Interviewer: The target is a DUF7344 domain-containing protein from Halobacteriales.

Target sequence: MVESNTRSPQDHPADSTRAPGDEVFSVLADRQRRQILRYLHGSDPPEGIESIADAIEDRHDAPPRRELRIALHHKHLPKLDAAGLVEYAAGDSRVVDADGIESVESHLDTAEDLGGF

Starting minibinder: PERVIERVRNLVRNNPEEAAEGIKKILAENADDYSDDFLVEISELIERIKEASSEEERDEIIEELIIYVRVIL

Designer: All structures and outcomes here are computed rather than measured, with each edit's effect inferred from how a model rates the predicted interface.

Interviewer: What does N15D do in the first round?

Designer: It makes no appreciable difference to the ranking. Binder position 15 lies in a loop, and neither Asn nor Asp keeps in touch with the target. Elsewhere, binder Asp37 gains a hydrogen bond to target His74, without evident benefit. The starting design remains the template, the best so far, on which edits are made.

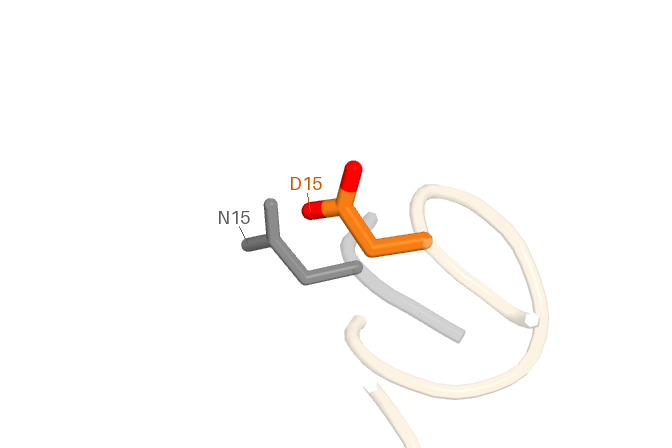
N15D, with no target residue near enough to draw; close-ups show old side chains in gray, new ones in orange and target residues in blue. Dashes in these pictures mark polar contacts in a single prediction; the discussion ignores those that don't recur across predictions.

Interviewer: What about I67Y with Y68E?

Designer: That is a large predicted loss. In the template's fourth helix, Ile67 rests against target Glu67, while Tyr68 lies across target Ile70 and His74. The variant cannot be placed reliably, so its contacts are unknown. Trading a broad ring for a carboxylate could strip away useful nonpolar contact, but the bulkier residue at 67 may also contribute.

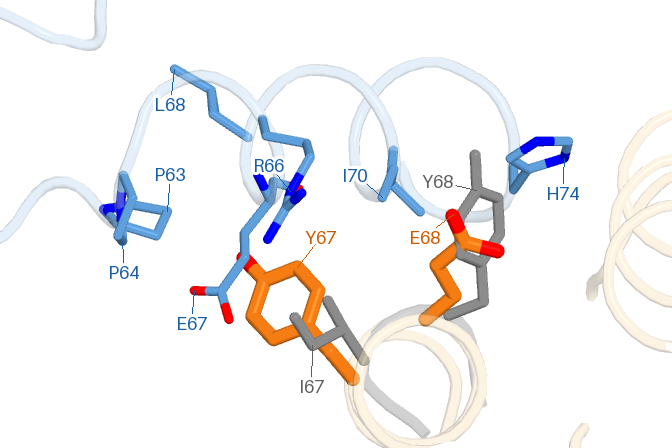
I67Y and Y68E laid onto the template's pose, near target Arg66, Glu67, Ile70 and His74.

Interviewer: And E41N together with L73I?

Designer: The pair ranks about level with the template. Glu41, in the binder's third helix, both hydrogen-bonds to target His74 and leans against it. The shorter Asn keeps just the hydrogen bond, and binder Asp37 adds one to the same histidine. The binder's terminal residue makes no lasting contact as Leu or Ile. Position 41 seems to tolerate another polar partner for His74, but neither edit is kept.

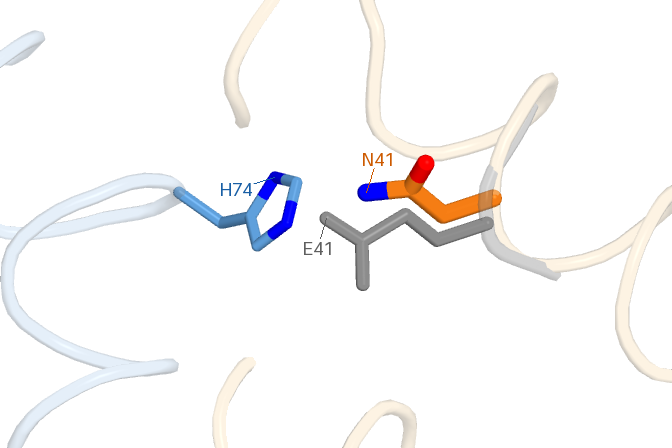
E41N beside target His74.

Interviewer: How do Y34R and I67K fare?

Designer: They are expected to hurt. Binder Lys67 stays against target Glu67 and adds a salt bridge, as opposite charges can. However, the loop residue Tyr34 grazes target His74 in the template, and Arg loses even that. The pose shifts: binder Tyr68 picks up target Arg66 and Glu67, while binder Ser35 loses its hold on His74, backbone hydrogen bond included. The new salt bridge apparently cannot compensate, though either edit could cause the shift.

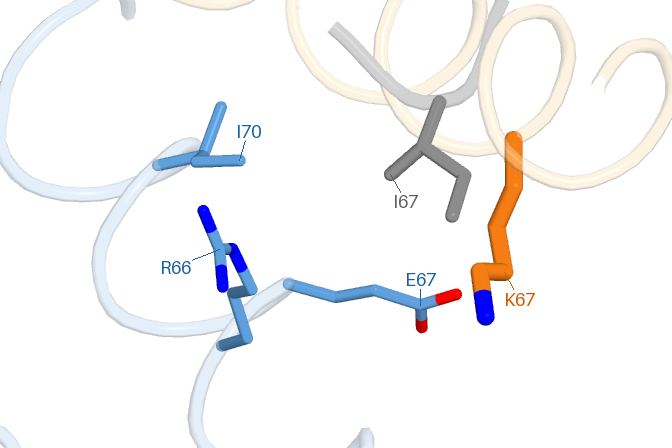
I67K with target Arg66, Glu67 and Ile70.

Interviewer: Suppose I67K is paired with Y68I.

Designer: That ranks far lower. No dependable pose emerges to replace the template's contacts with target Glu67, Ile70 and His74. Ile is hydrophobic, but lacks the reach and flat face of Tyr. Both variants that replace binder Tyr68 fall sharply, suggesting that its ring matters, although both also alter position 67.

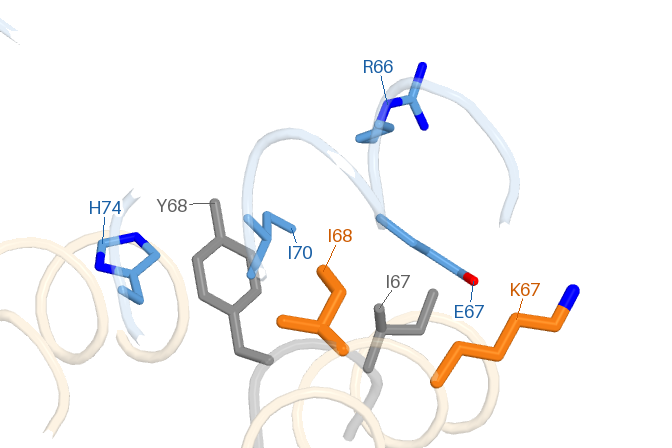
I67K and Y68I near target Arg66, Glu67, Ile70 and His74.

Interviewer: What happens with I72R alone?

Designer: It is expected to reduce affinity sharply. Ile72, at the end of the binder's fourth helix, nestles against target His74, whereas the Arg variant has no trustworthy placement. A long, positively charged side chain may be a poor substitute for a compact nonpolar one, particularly with target Lys75 nearby.

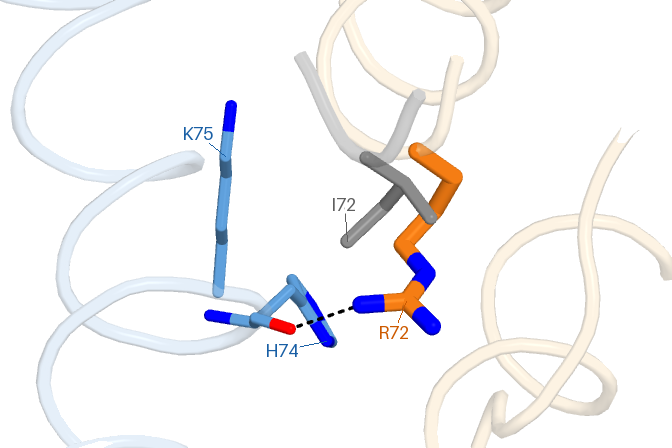
I72R beside target His74 and Lys75.

Interviewer: And Y34F with I72L?

Designer: Those come out as a predicted loss. Binder Phe34 gives up the tyrosine's faint contact with target His74, and binder Leu72 touches target Lys75 instead of His74. Both substitutions are conservative, yet both withdraw contact from that histidine. This may explain the drop, though their shares cannot be separated.

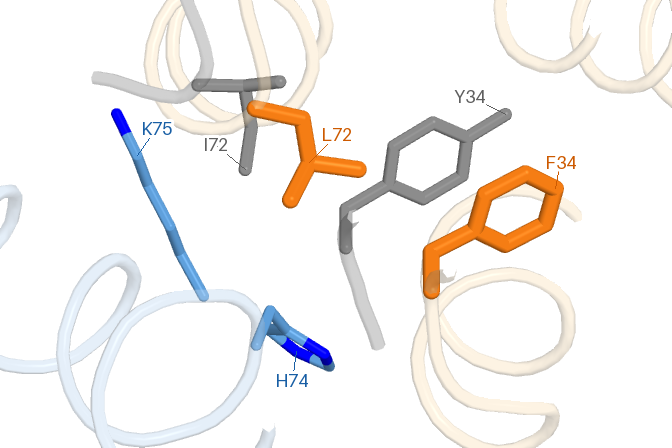
I72L and Y34F with target His74 and Lys75.

Interviewer: What comes of F38E plus E41I?

Designer: The pair is expected to hurt badly. In the template's third helix, Phe38 presses against target His74 and Glu41 hydrogen-bonds to it. The edits put a charge where the ring is and a hydrocarbon where the hydrogen-bond partner is. That reversal plausibly mismatches His74, but the pose is too uncertain to show how.

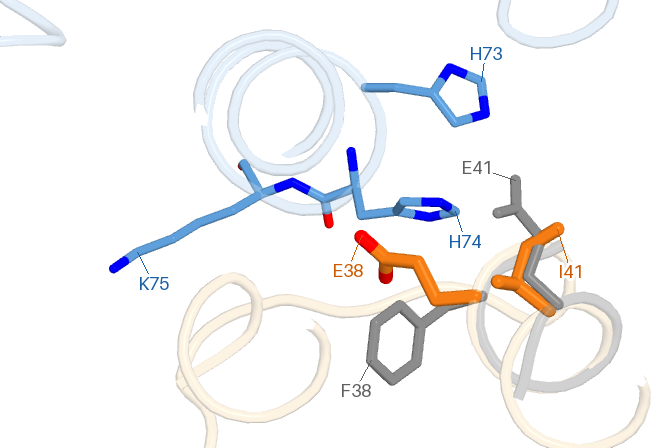
F38E and E41I laid onto the template's pose, near target His73, His74 and Lys75.

Interviewer: How about I72Y?

Designer: It ranks much lower. Where binder Ile72 meets target His74, Tyr yields no convincing arrangement. With Arg also faring poorly, and Leu losing ground in a paired edit, the compact, branched shape of Ile may be what suits this spot.

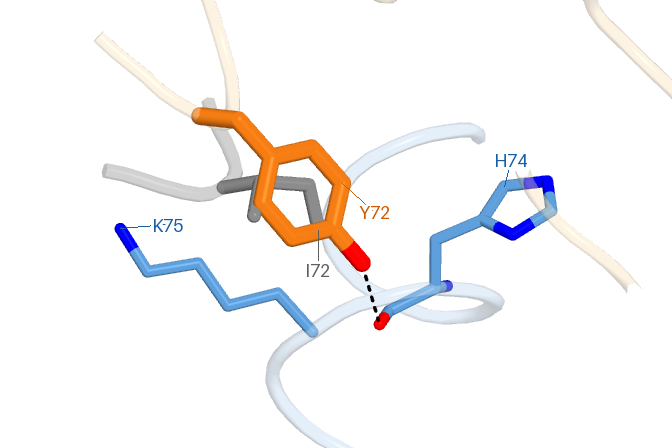
I72Y next to target His74 and Lys75.

Interviewer: What does D36P do?

Designer: It brings a large predicted gain and becomes the template. Position 36, at the start of the binder's third helix, has no persistent target contact as Asp or Pro, but the interface rearranges. Binder Tyr34 and Val71 now lie against target Lys75, and binder Arg70 meets target Glu67. Meanwhile, binder Asp37 loses its hydrogen bond to target His73, and binder Tyr68 and Ile72 leave His74. Proline restricts the backbone and often suits a helix's first turn, so I infer that it steadies the adjoining loop in a favorable position.

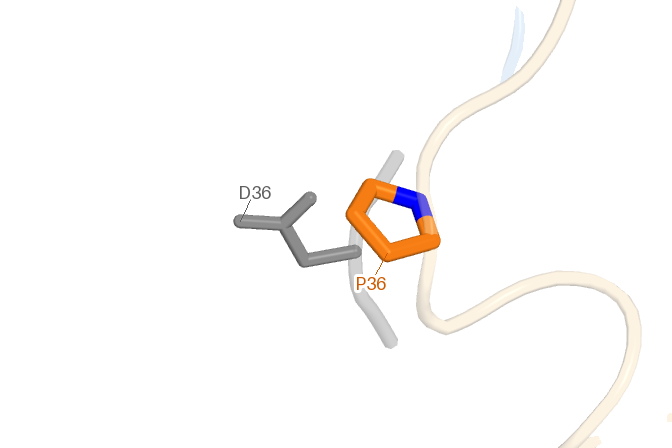
D36P, with no target residue close enough to draw.

Interviewer: On that template, what is the effect of Y34L?

Designer: A steep predicted loss. Leu fails to keep the contact that binder Tyr34 makes with target Lys75, and neighboring binder Ser35 loses its hydrogen bonds and close fit with target His74. An aromatic ring can lie along a lysine's hydrocarbon stem, and here that may help seat the whole loop.

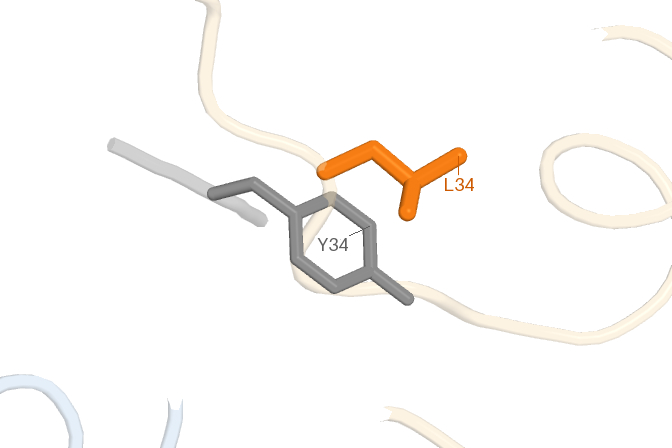
Y34L, with the old binder laid onto the new pose and no target residue close enough to draw.

Interviewer: And Y34R by itself?

Designer: It too ranks far lower. Arg loses the contact with target Lys75, possibly because like charges repel. Binder Tyr68 returns to target His74, but binder Asp33 loses the salt bridge it makes with target Lys79 in this template. Also gone are binder Ser35's backbone hydrogen bond to His74 and binder Arg70's contact with target Glu67.

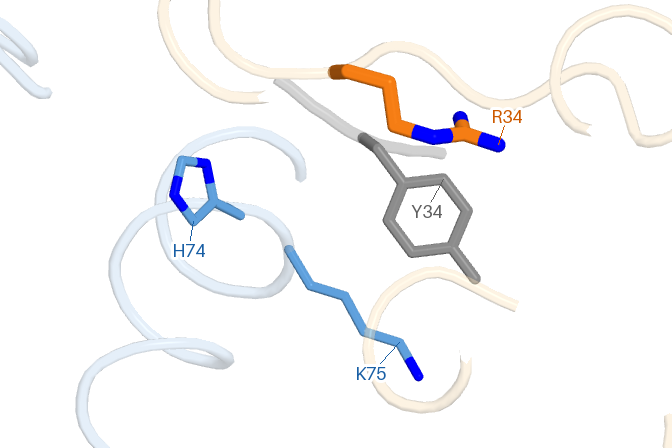
Y34R near target His74 and Lys75.

Interviewer: What about Y34F alone?

Designer: That is expected to reduce affinity greatly. Phe leaves target Lys75 and only brushes His74. Binder Asp33, Arg70 and Val71 part from target Lys79, Glu67 and Lys75, respectively. Some earlier contacts return, including binder Asp37 with target His73, and Val71 picks up Glu67. Since only a hydroxyl is removed, a ring alone appears insufficient. No hydrogen bond from that hydroxyl to the target is evident, so the contacts don't explain its importance.

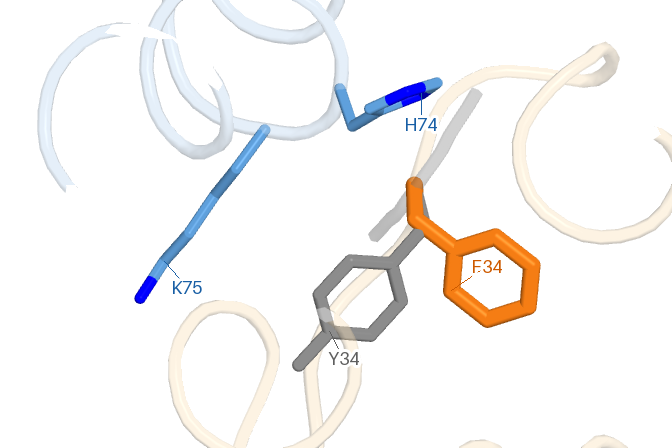
Y34F beside target His74 and Lys75.

Interviewer: How does Y34I compare with the template?

Designer: It ranks well below it, by a wide margin. As with Leu, the contact with target Lys75 disappears and binder Ser35 lets go of target His74. Hydrophobicity alone does not seem to replace tyrosine in this loop.

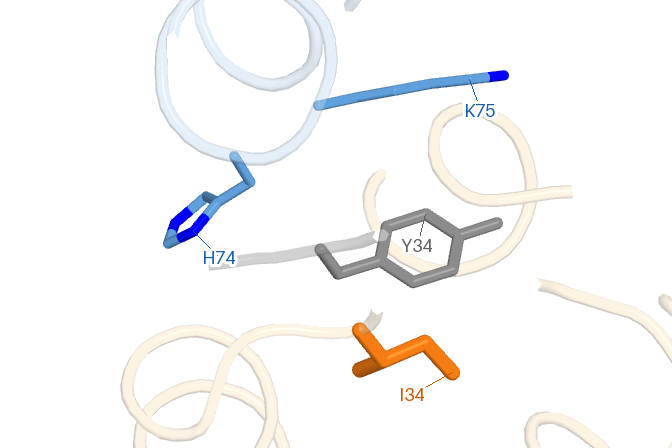
Y34I near target His74 and Lys75.

Interviewer: And Y34K combined with E64Q?

Designer: Together they give a large predicted loss. Binder Lys34 fails to engage target Lys75, binder Ser35 loses its backbone hydrogen bond to target His74, and binder Arg70 leaves target Glu67. In the fourth helix, Glu64's salt bridge with target Arg66 becomes a hydrogen bond and close contact from neutral Gln. Other Tyr34 replacements fall steeply on their own, so the cost of E64Q, if any, is unclear.

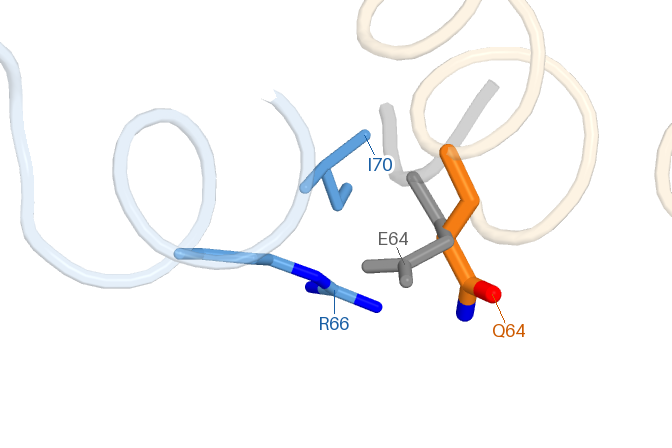
E64Q with target Arg66 and Ile70.

Interviewer: What do S35D and D37Q do together?

Designer: They are expected to enhance affinity, and both join D36P in the template. Binder Asp35 preserves the serine's contacts with target His74, including the backbone hydrogen bond, and also reaches target Pro78. In the third helix, Gln37 settles against His74, which Asp37 only skims. Asp offers a short hydrogen-bond acceptor and Gln extra reach, so the pair may enclose the histidine more fully. Neither can take the credit alone.

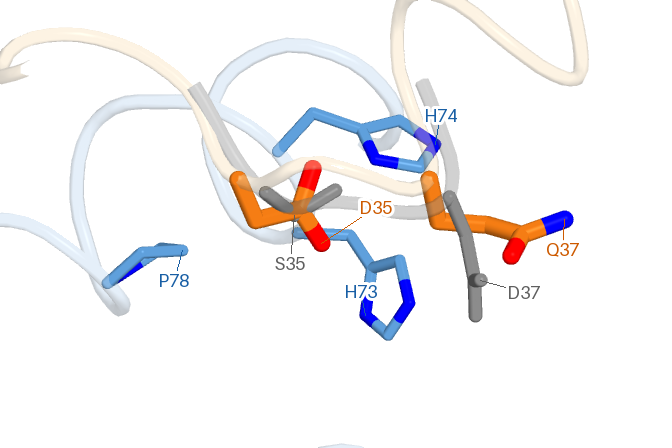
S35D and D37Q with target His73, His74 and Pro78.

Interviewer: What follows from D35E?

Designer: It is expected to hurt considerably. Binder Asp35 hydrogen-bonds to target His74 and touches Pro78, but Glu sustains none of this. The charge is the same and the side chain just one methylene longer. Since Ser also holds His74, short length looks important here.

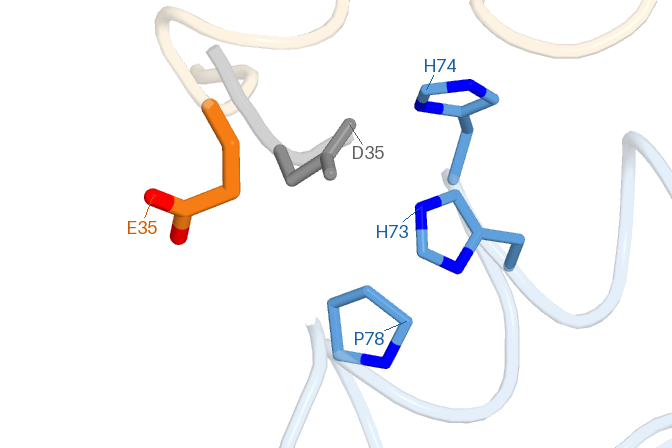
D35E near target His73, His74 and Pro78.

Interviewer: And Q37M?

Designer: The variant ranks much lower. Met makes only glancing contact with target His74, where Gln fits closely. Binder Tyr34 leaves target Lys75, and binder Asp35 loses both target Pro78 and its backbone hydrogen bond to His74, while binder Val71 gains target Glu67. Met is similar in size to Gln, so the polar amide may help position the loop, although Gln shows no hydrogen bond to the target.

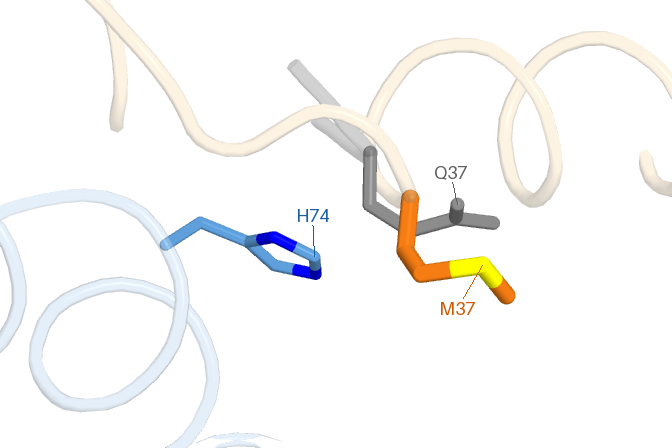
Q37M beside target His74.

Interviewer: Which design is best overall?

Designer: The one carrying S35D, D36P and D37Q. It ranks far above the start, and its interface is predicted with confidence.

Final sequence: PERVIERVRNLVRNNPEEAAEGIKKILAENADDYDPQFLVEISELIERIKEASSEEERDEIIEELIIYVRVIL

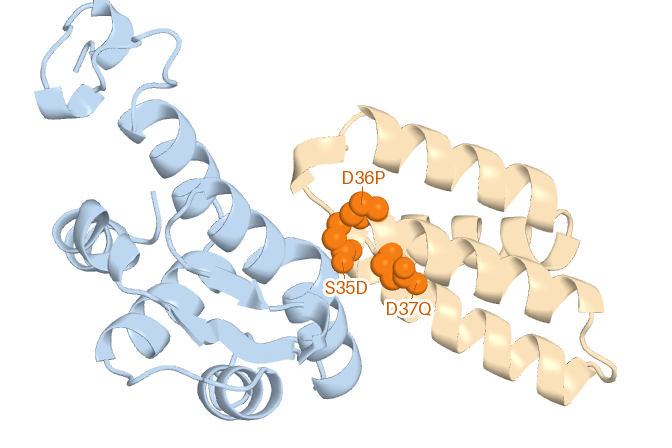
The final complex, with the target in pale blue, the binder in pale orange and side chains that differ from the start as orange spheres.

Interviewer: What does this target want from a binder?

Designer: The predictions favor a close fit along the helical surface from target Arg66 to Lys79, centered on His74. Around that histidine, they favor short, polar Asp at binder position 35, Gln at 37, aromatic Phe at 38 and a hydrogen-bond partner such as Glu or Asn at 41. Binder Pro36 appears to support this arrangement indirectly, while binder Tyr34 lies against target Lys75.

From the binder's fourth helix, Ile67, Tyr68 and Val71 supply nonpolar contact around target Ile70, with Val71 also making a backbone hydrogen bond to Lys75. At the edges, binder Asp33 and Glu64 pair with target Lys79 and Arg66, though neither is tested in isolation.

The predictions argue against replacing binder Tyr34, even with Phe, lengthening Asp35 to Glu, or putting Met at 37. Arg and Tyr at 72 are disfavored on the starting design, as are the paired edits that remove the rings at 38 or 68. Above all, they favor keeping the binder's loop seated on target His74 and Lys75.